# Designing a nanobody against a 3-keto-disaccharide hydrolase domain

The target is a bacterial 3-keto-disaccharide hydrolase domain-containing protein: MLRCLNDVINVRYALSGVVLCFAAFANAQETKPSESAESAPAVRPFIDDSAPGWRSLVEADFTKVNSADDTWTWVDGVLHCTGKPVSVMRTKEPMKNFELVVEWMHEKPAGNSGVFVWTTPESIEKLTEAGKPGLPAGVEVQILDHGFTEMMKARGQKTDWFGTNGDVFAVRVKMTPFPPLSPNGSRSFPRKHLANGHGQWNQYYIRAINGEVRLWVNGEEVSGGTAIEPSEGYLCLESEGSPIQFRKLRIRQLP

The starting nanobody, numbered sequentially rather than by an antibody scheme: QVQLVETGGGLVQAGGSLRLSCATSGFISIAYYLGWYRQAPGKERELVASISRFGIINYADSVKGRFTISRDNAKNTISLEMNSLKPDDTAVYYCNIDNYDGDDEENWGQGTQVTVSS

Here is the predicted structure of the unmutated complex.
Amino acid sequence: MLRCLNDVINVRYALSGVVLCFAAFANAQETKPSESAESAPAVRPFIDDSAPGWRSLVEADFTKVNSADDTWTWVDGVLHCTGKPVSVMRTKEPMKNFELVVEWMHEKPAGNSGVFVWTTPESIEKLTEAGKPGLPAGVEVQILDHGFTEMMKARGQKTDWFGTNGDVFAVRVKMTPFPPLSPNGSRSFPRKHLANGHGQWNQYYIRAINGEVRLWVNGEEVSGGTAIEPSEGYLCLESEGSPIQFRKLRIRQLP
Amino acid sequence: QVQLVETGGGLVQAGGSLRLSCATSGFISIAYYLGWYRQAPGKERELVASISRFGIINYADSVKGRFTISRDNAKNTISLEMNSLKPDDTAVYYCNIDNYDGDDEENWGQGTQVTVSS
């Protein structure tokens, strides 16, 4: 049980990088809806997702790959994932250049999920033919709770090869990751650890443009990669062993 | 639950070799870590060797250079090649497919006994 880590992570997010990101947001974002004073203000995204071309991704935009009937459930604008079996939910159509905003929350400590960008149709065909738990080929934008590090350390595993929430890396595709890198050079580690712990919402903003993926976590750019081939394919959400929720999935496709 | 069956243990003289094998109903290709552990009488179970989903290999210092972990995704098996065995390597050896789904109960097989005589 990793309750202590959650308390520490929760408190520290708001003060350092977010303050600078709020200053960066001041130039454009006047779109906050009128809400009652009874709720704490949400952190504003620095992207005006009401501008032309933005749309919500909804249930009709997706199809399951090897998931169970209950792996993915839409309830009141929230997409619930059980984490079982290991599988993905992919967009029905492949995408090229796009921007994506998604909020996510791990339900349990040490939770694991992710967003795959430019997932190859060939890997999806292979997964479907096999009919077994598995993940496709593409660029993974990792969603992995910090509690996983402590769990694996307790088992005696090395934990220096991953950076948890915010890693960006290739899975059976080409990519040159942005520094700082994992020891073997395969992953872009987040420059800062800005994600909140389990039970708390986080925002990813992802740009996938002309073979480059860039990731912002809670308003600050932390990781990514370039020279990605292929730079077209499905967008996927991962079911990978632990329950997670997604909400506010908004996308803008670009020429 | 994932089933784990370790084989290949036995009695061997110091300096000898053994090859351990692990059969499992779990899918090793999607596991974050695959590992071999050991437990000597009166001691805690310790990691001996592991291989991550993306090929990162880790060995305990006491076995580095003598033991080799490998996997065969097609056969869904994990192996441990053990050379230059020492009496201190005497233990029950276990494999595991590291499951990160947060379930409270750890799932271990019965293990395979390795005994190294001096």

All structures and binding outcomes here are predictions from modelled complexes, not measurements.

Trial 1. Mutating the nanobody with F54R and N58I makes predicted binding much weaker. In CDR2, F54 rests against the target's W161 and F169, and N58 against its K158. The variant has no reliable pose, so its new contacts are unknown. Putting a charge between aromatic partners may be costly, though N58I could contribute too. The starting sequence remains the working design.

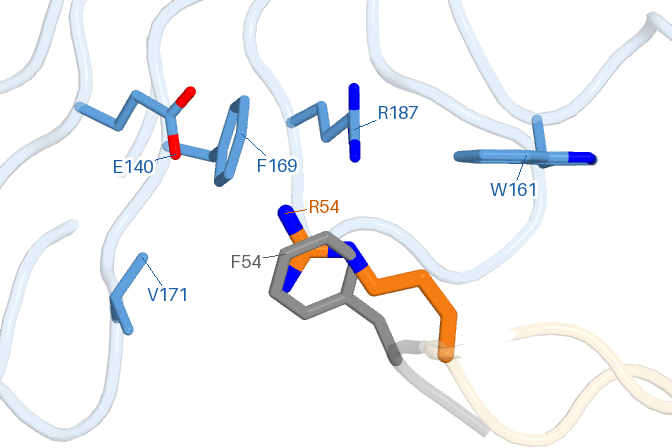
F54R near target W161, F169 and R187, with the old side chain in gray, the new one in orange and target residues in blue. The close-ups each come from a single predicted structure, whose polar contacts are dashed; the text counts only contacts that most of the models share.

Trial 2. With Y32W in CDR1 and D101T in CDR3, the modelled interaction gets stronger. Y32 hydrogen-bonds to target Q142 and touches F148 and W161. Tryptophan gives up that bond but keeps both aromatic partners and adds N112, L144 and F162. Position 101 only grazes the target with either residue. The broader ring covering a mostly hydrophobic patch is the likelier cause, although neither mutation is tested alone. Both enter the working design.

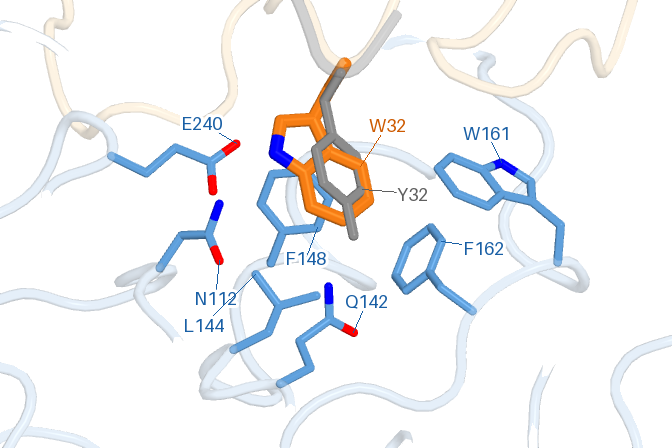
Y32W among target N112, Q142, L144, F148, W161 and F162.

Trial 3. The CDR2 pair S50D and F54W is predicted to bind far worse. Until now, S50 hydrogen-bonds to target Q157 while F54 meets W161 and F169, but the model cannot place this variant with confidence. Aspartate may fit poorly where a neutral hydroxyl serves, or tryptophan may be too bulky. Neither is kept.

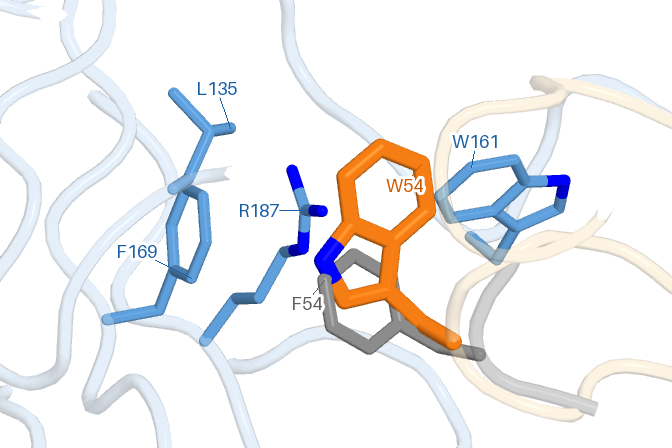
F54W beside target W161, F169 and R187.

Trial 4. Next come W32F and T101P, and the predicted effect is positive. The smaller ring at 32 loses target N112 and L144 but holds F148, W161 and F162. Where threonine hardly reaches the target, proline sits against V86 and E240. The pose shifts: the nanobody's N99 meets F148, and the backbone of its G102 hydrogen-bonds to K84, replacing a salt bridge from D103. Proline may steady CDR3 in a useful shape, so the gain need not mean phenylalanine beats tryptophan. The working design takes both.

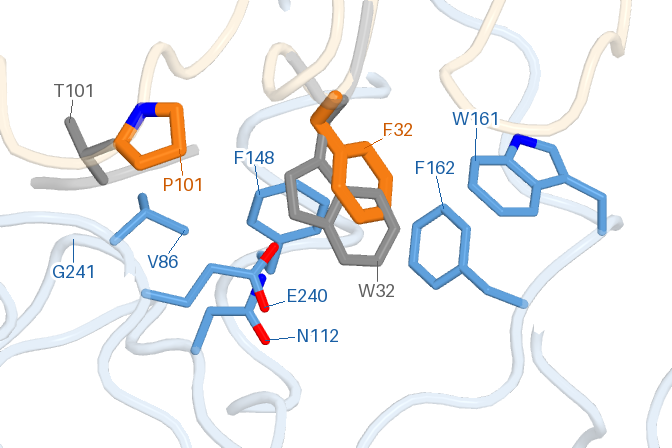
W32F and T101P with target V86, F148, W161, F162 and E240.

Trial 5. F32W together with S52Y leaves the nanobody much less likely to bind, by the model. F32 and CDR2's S52 both touch target W161 beforehand, and no dependable pose emerges afterwards. Since tryptophan has already fitted at 32, suspicion falls on tyrosine, which may crowd a space suited to serine. The pair is dropped.

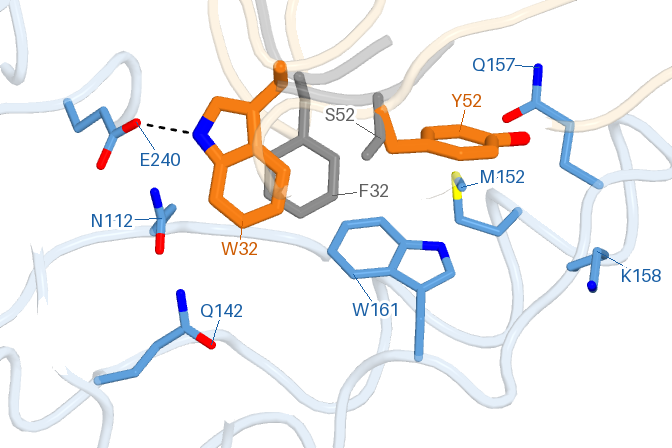
F32W and S52Y near target M152, Q157 and W161.

Trial 6. For Y33F and R53S, predicted binding is far weaker. Y33, in CDR1, lies against target M152, Q157 and W161, and hydrogen-bonds to W161 and the backbone of K158. R53, in CDR2, forms a salt bridge with E240. The variant's placement is uncertain, but it lacks both the hydroxyl and the positive charge behind those polar links. Either loss could matter, and the working design stays as it is.

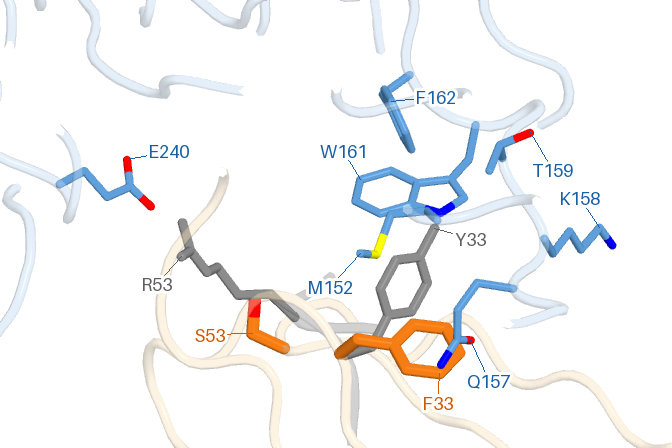
Y33F and R53S laid onto the earlier design's pose, near target Q157, K158, W161 and E240.

Trial 7. When F32L and F54L go in, the modelled interaction gets much weaker. The two phenylalanines share target W161, with F32 also reaching F148 and F162, and F54 reaching F169. The leucine variant finds no convincing pose. Leucine is hydrophobic too, but may lack the flat surface these aromatic partners favor. Both rings stay.

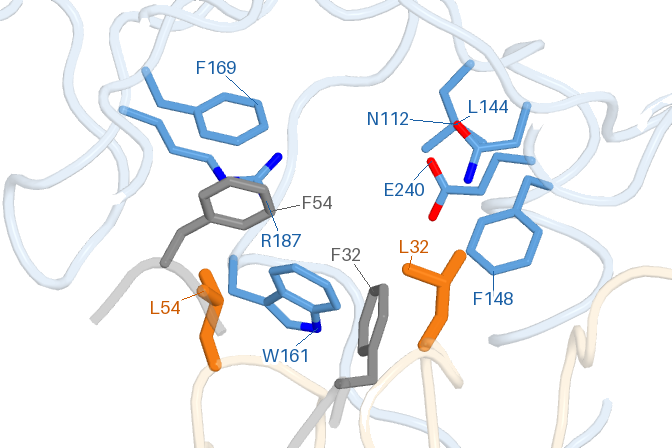
F32L and F54L around target F148, W161 and F169.

Trial 8. A variant carrying Y33L and R53H is predicted to bind much worse, and its contacts cannot be read reliably. Leucine cannot make Y33's hydrogen bonds to target K158 and W161. Histidine, shorter than arginine and mostly neutral, is probably a poor partner for E240. The two effects cannot be separated, and both mutations are discarded.

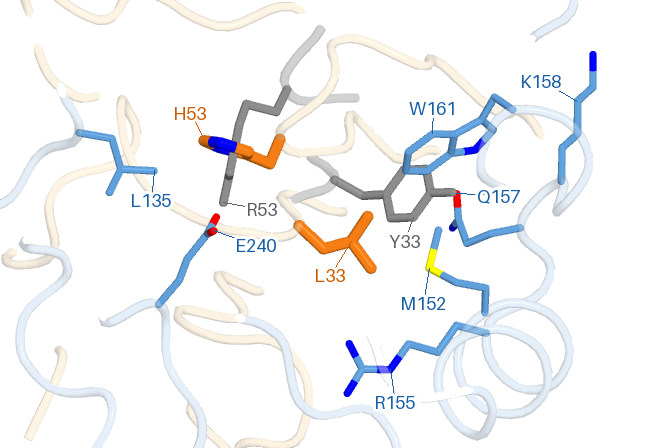
Y33L and R53H near target M152, Q157, K158, W161 and E240.

Trial 9. Combining F54L with G102S in CDR3 has a negative predicted effect. L54 still touches target W161 but loses F169. G102's backbone hydrogen-bonds to K84 and G241, whereas serine makes no lasting contact. The nanobody's N99 and P101 also lose their partners, despite new contacts at 32, 33 and 53. Glycine may allow a loop shape that serine resists, though the lost ring at 54 could matter as well. The working design is unchanged.

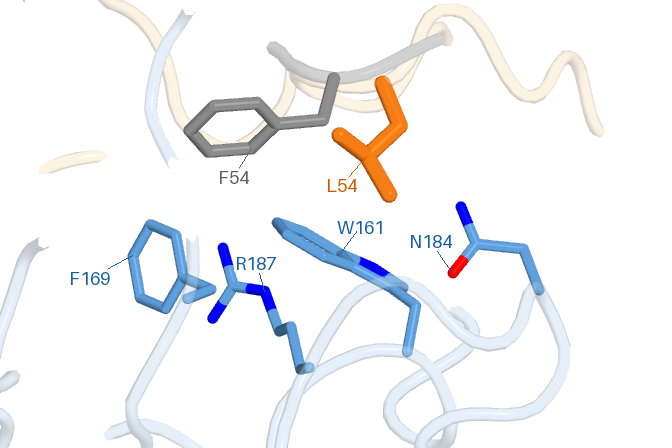
F54L beside target W161, F169, N184 and R187.

Trial 10. Two CDR1 mutations, I30V and F32I, make the nanobody less likely to bind, by the model. Valine keeps target V86 but no longer reaches P133, and I32 keeps F148 and W161 but loses F162. The pose moves, bringing some new contacts while pulling the nanobody's N99 off F148 and P101 off V86 and E240. The smaller side chains seem to fill the surface less well, and neither is carried forward.

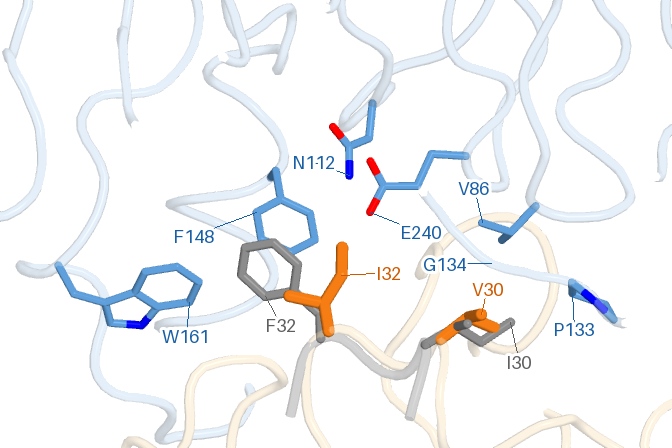
I30V and F32I with target V86, P133, F148 and W161.

Trial 11. Predicted binding is much weaker with S52L and F54Y. Both original residues touch target W161, F54 also touches F169, and the variant yields no trustworthy pose. Leucine may be too large at 52, as tyrosine may be in trial 5, or the added hydroxyl at 54 may be unwelcome. S52 and F54 remain.

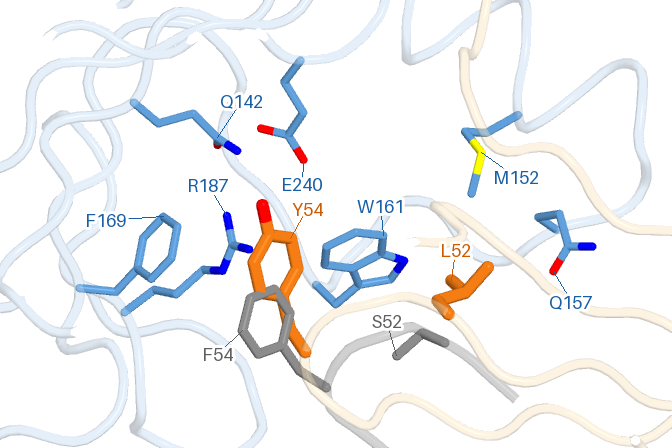
S52L and F54Y around target Q157, W161 and F169.

Trial 12. S50E and R53P have a strongly negative predicted effect. Serine's hydrogen bond to target Q157 and arginine's salt bridge to E240 give way to a complex too uncertain to interpret. Adding an acid and removing a base could hurt near E240, and proline may also distort CDR2. Both are set aside.

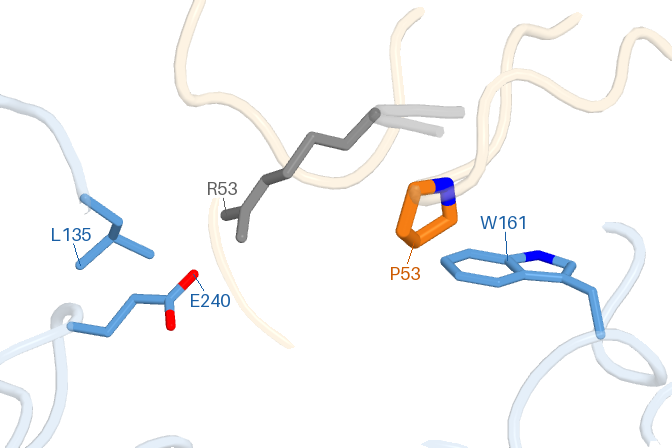
R53P laid onto the earlier design's pose, near target L135, W161 and E240.

Trial 13. With Y33F and N58F, the modelled interaction gets far weaker, and no clear pose survives. Y33 again loses the hydroxyl that links it to target K158 and W161, while a bulky ring replaces N58 beside K158. Y33F now appears in two steep declines, which hints that the hydroxyl matters without isolating it. The working design keeps its sequence.

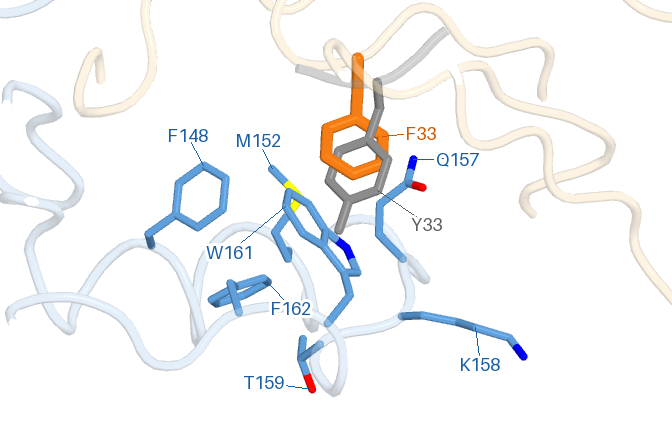
Y33F among target M152, Q157, K158 and W161.

Trial 14. The pairing of F32W and N58S is predicted to bind better. W32 retains target F148, W161 and F162 and adds L144, while S58 touches K158 just as asparagine does. The nanobody's I56 gains K158 and its N99 gains M152, although L47 loses its contacts and G102 loses its bond to G241. Wider hydrophobic coverage at 32 may explain the gain, but serine could share the credit. This result also points to S52Y as the problem in trial 5. Both mutations join the working design.

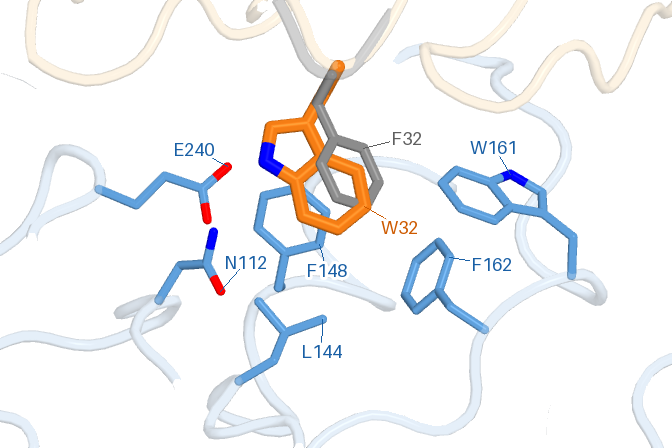
F32W among target L144, F148, W161 and F162.

The design from trial 14 is the best overall. It differs from the start by Y32W, N58S and D101P, and is predicted to bind far better, with moderate confidence in the modelled interface.

Its sequence is: QVQLVETGGGLVQAGGSLRLSCATSGFISIAWYLGWYRQAPGKERELVASISRFGIISYADSVKGRFTISRDNAKNTISLEMNSLKPDDTAVYYCNIDNYPGDDEENWGQGTQVTVSS

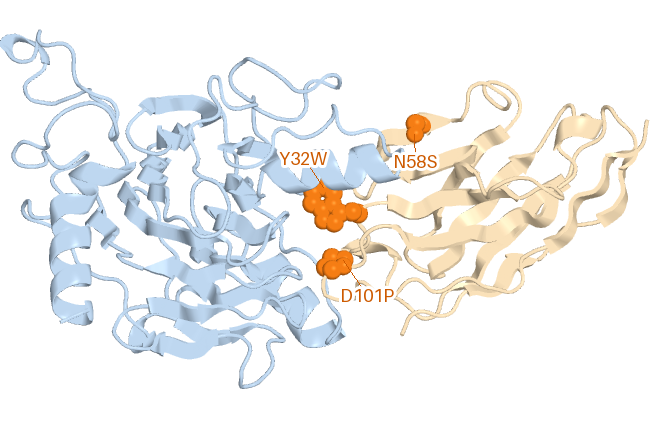
The final complex, with the target in pale blue, the nanobody in pale orange and side chains that differ from the start as orange spheres.

The predictions favor a binder built around the target's W161 and its hydrophobic neighbors. On the nanobody, that means tryptophan or phenylalanine at 32 facing F148 and F162, phenylalanine at 54 reaching F169, and a small serine at 52. Polar links surround this core: Y33 to W161 and the K158 backbone, S50 to Q157, R53 to E240, and D98, which is never varied, to R155. The preferred designs also have I30 against V86 and P133, proline at 101 against V86 and E240, glycine at 102, and serine or asparagine at 58.

The predictions disfavor aliphatic residues at 32, bulk at 52 or 58, acids at 50, and the tested replacements of Y33, R53 and F54. Because every trial changes two residues, these preferences are inferred from pairs.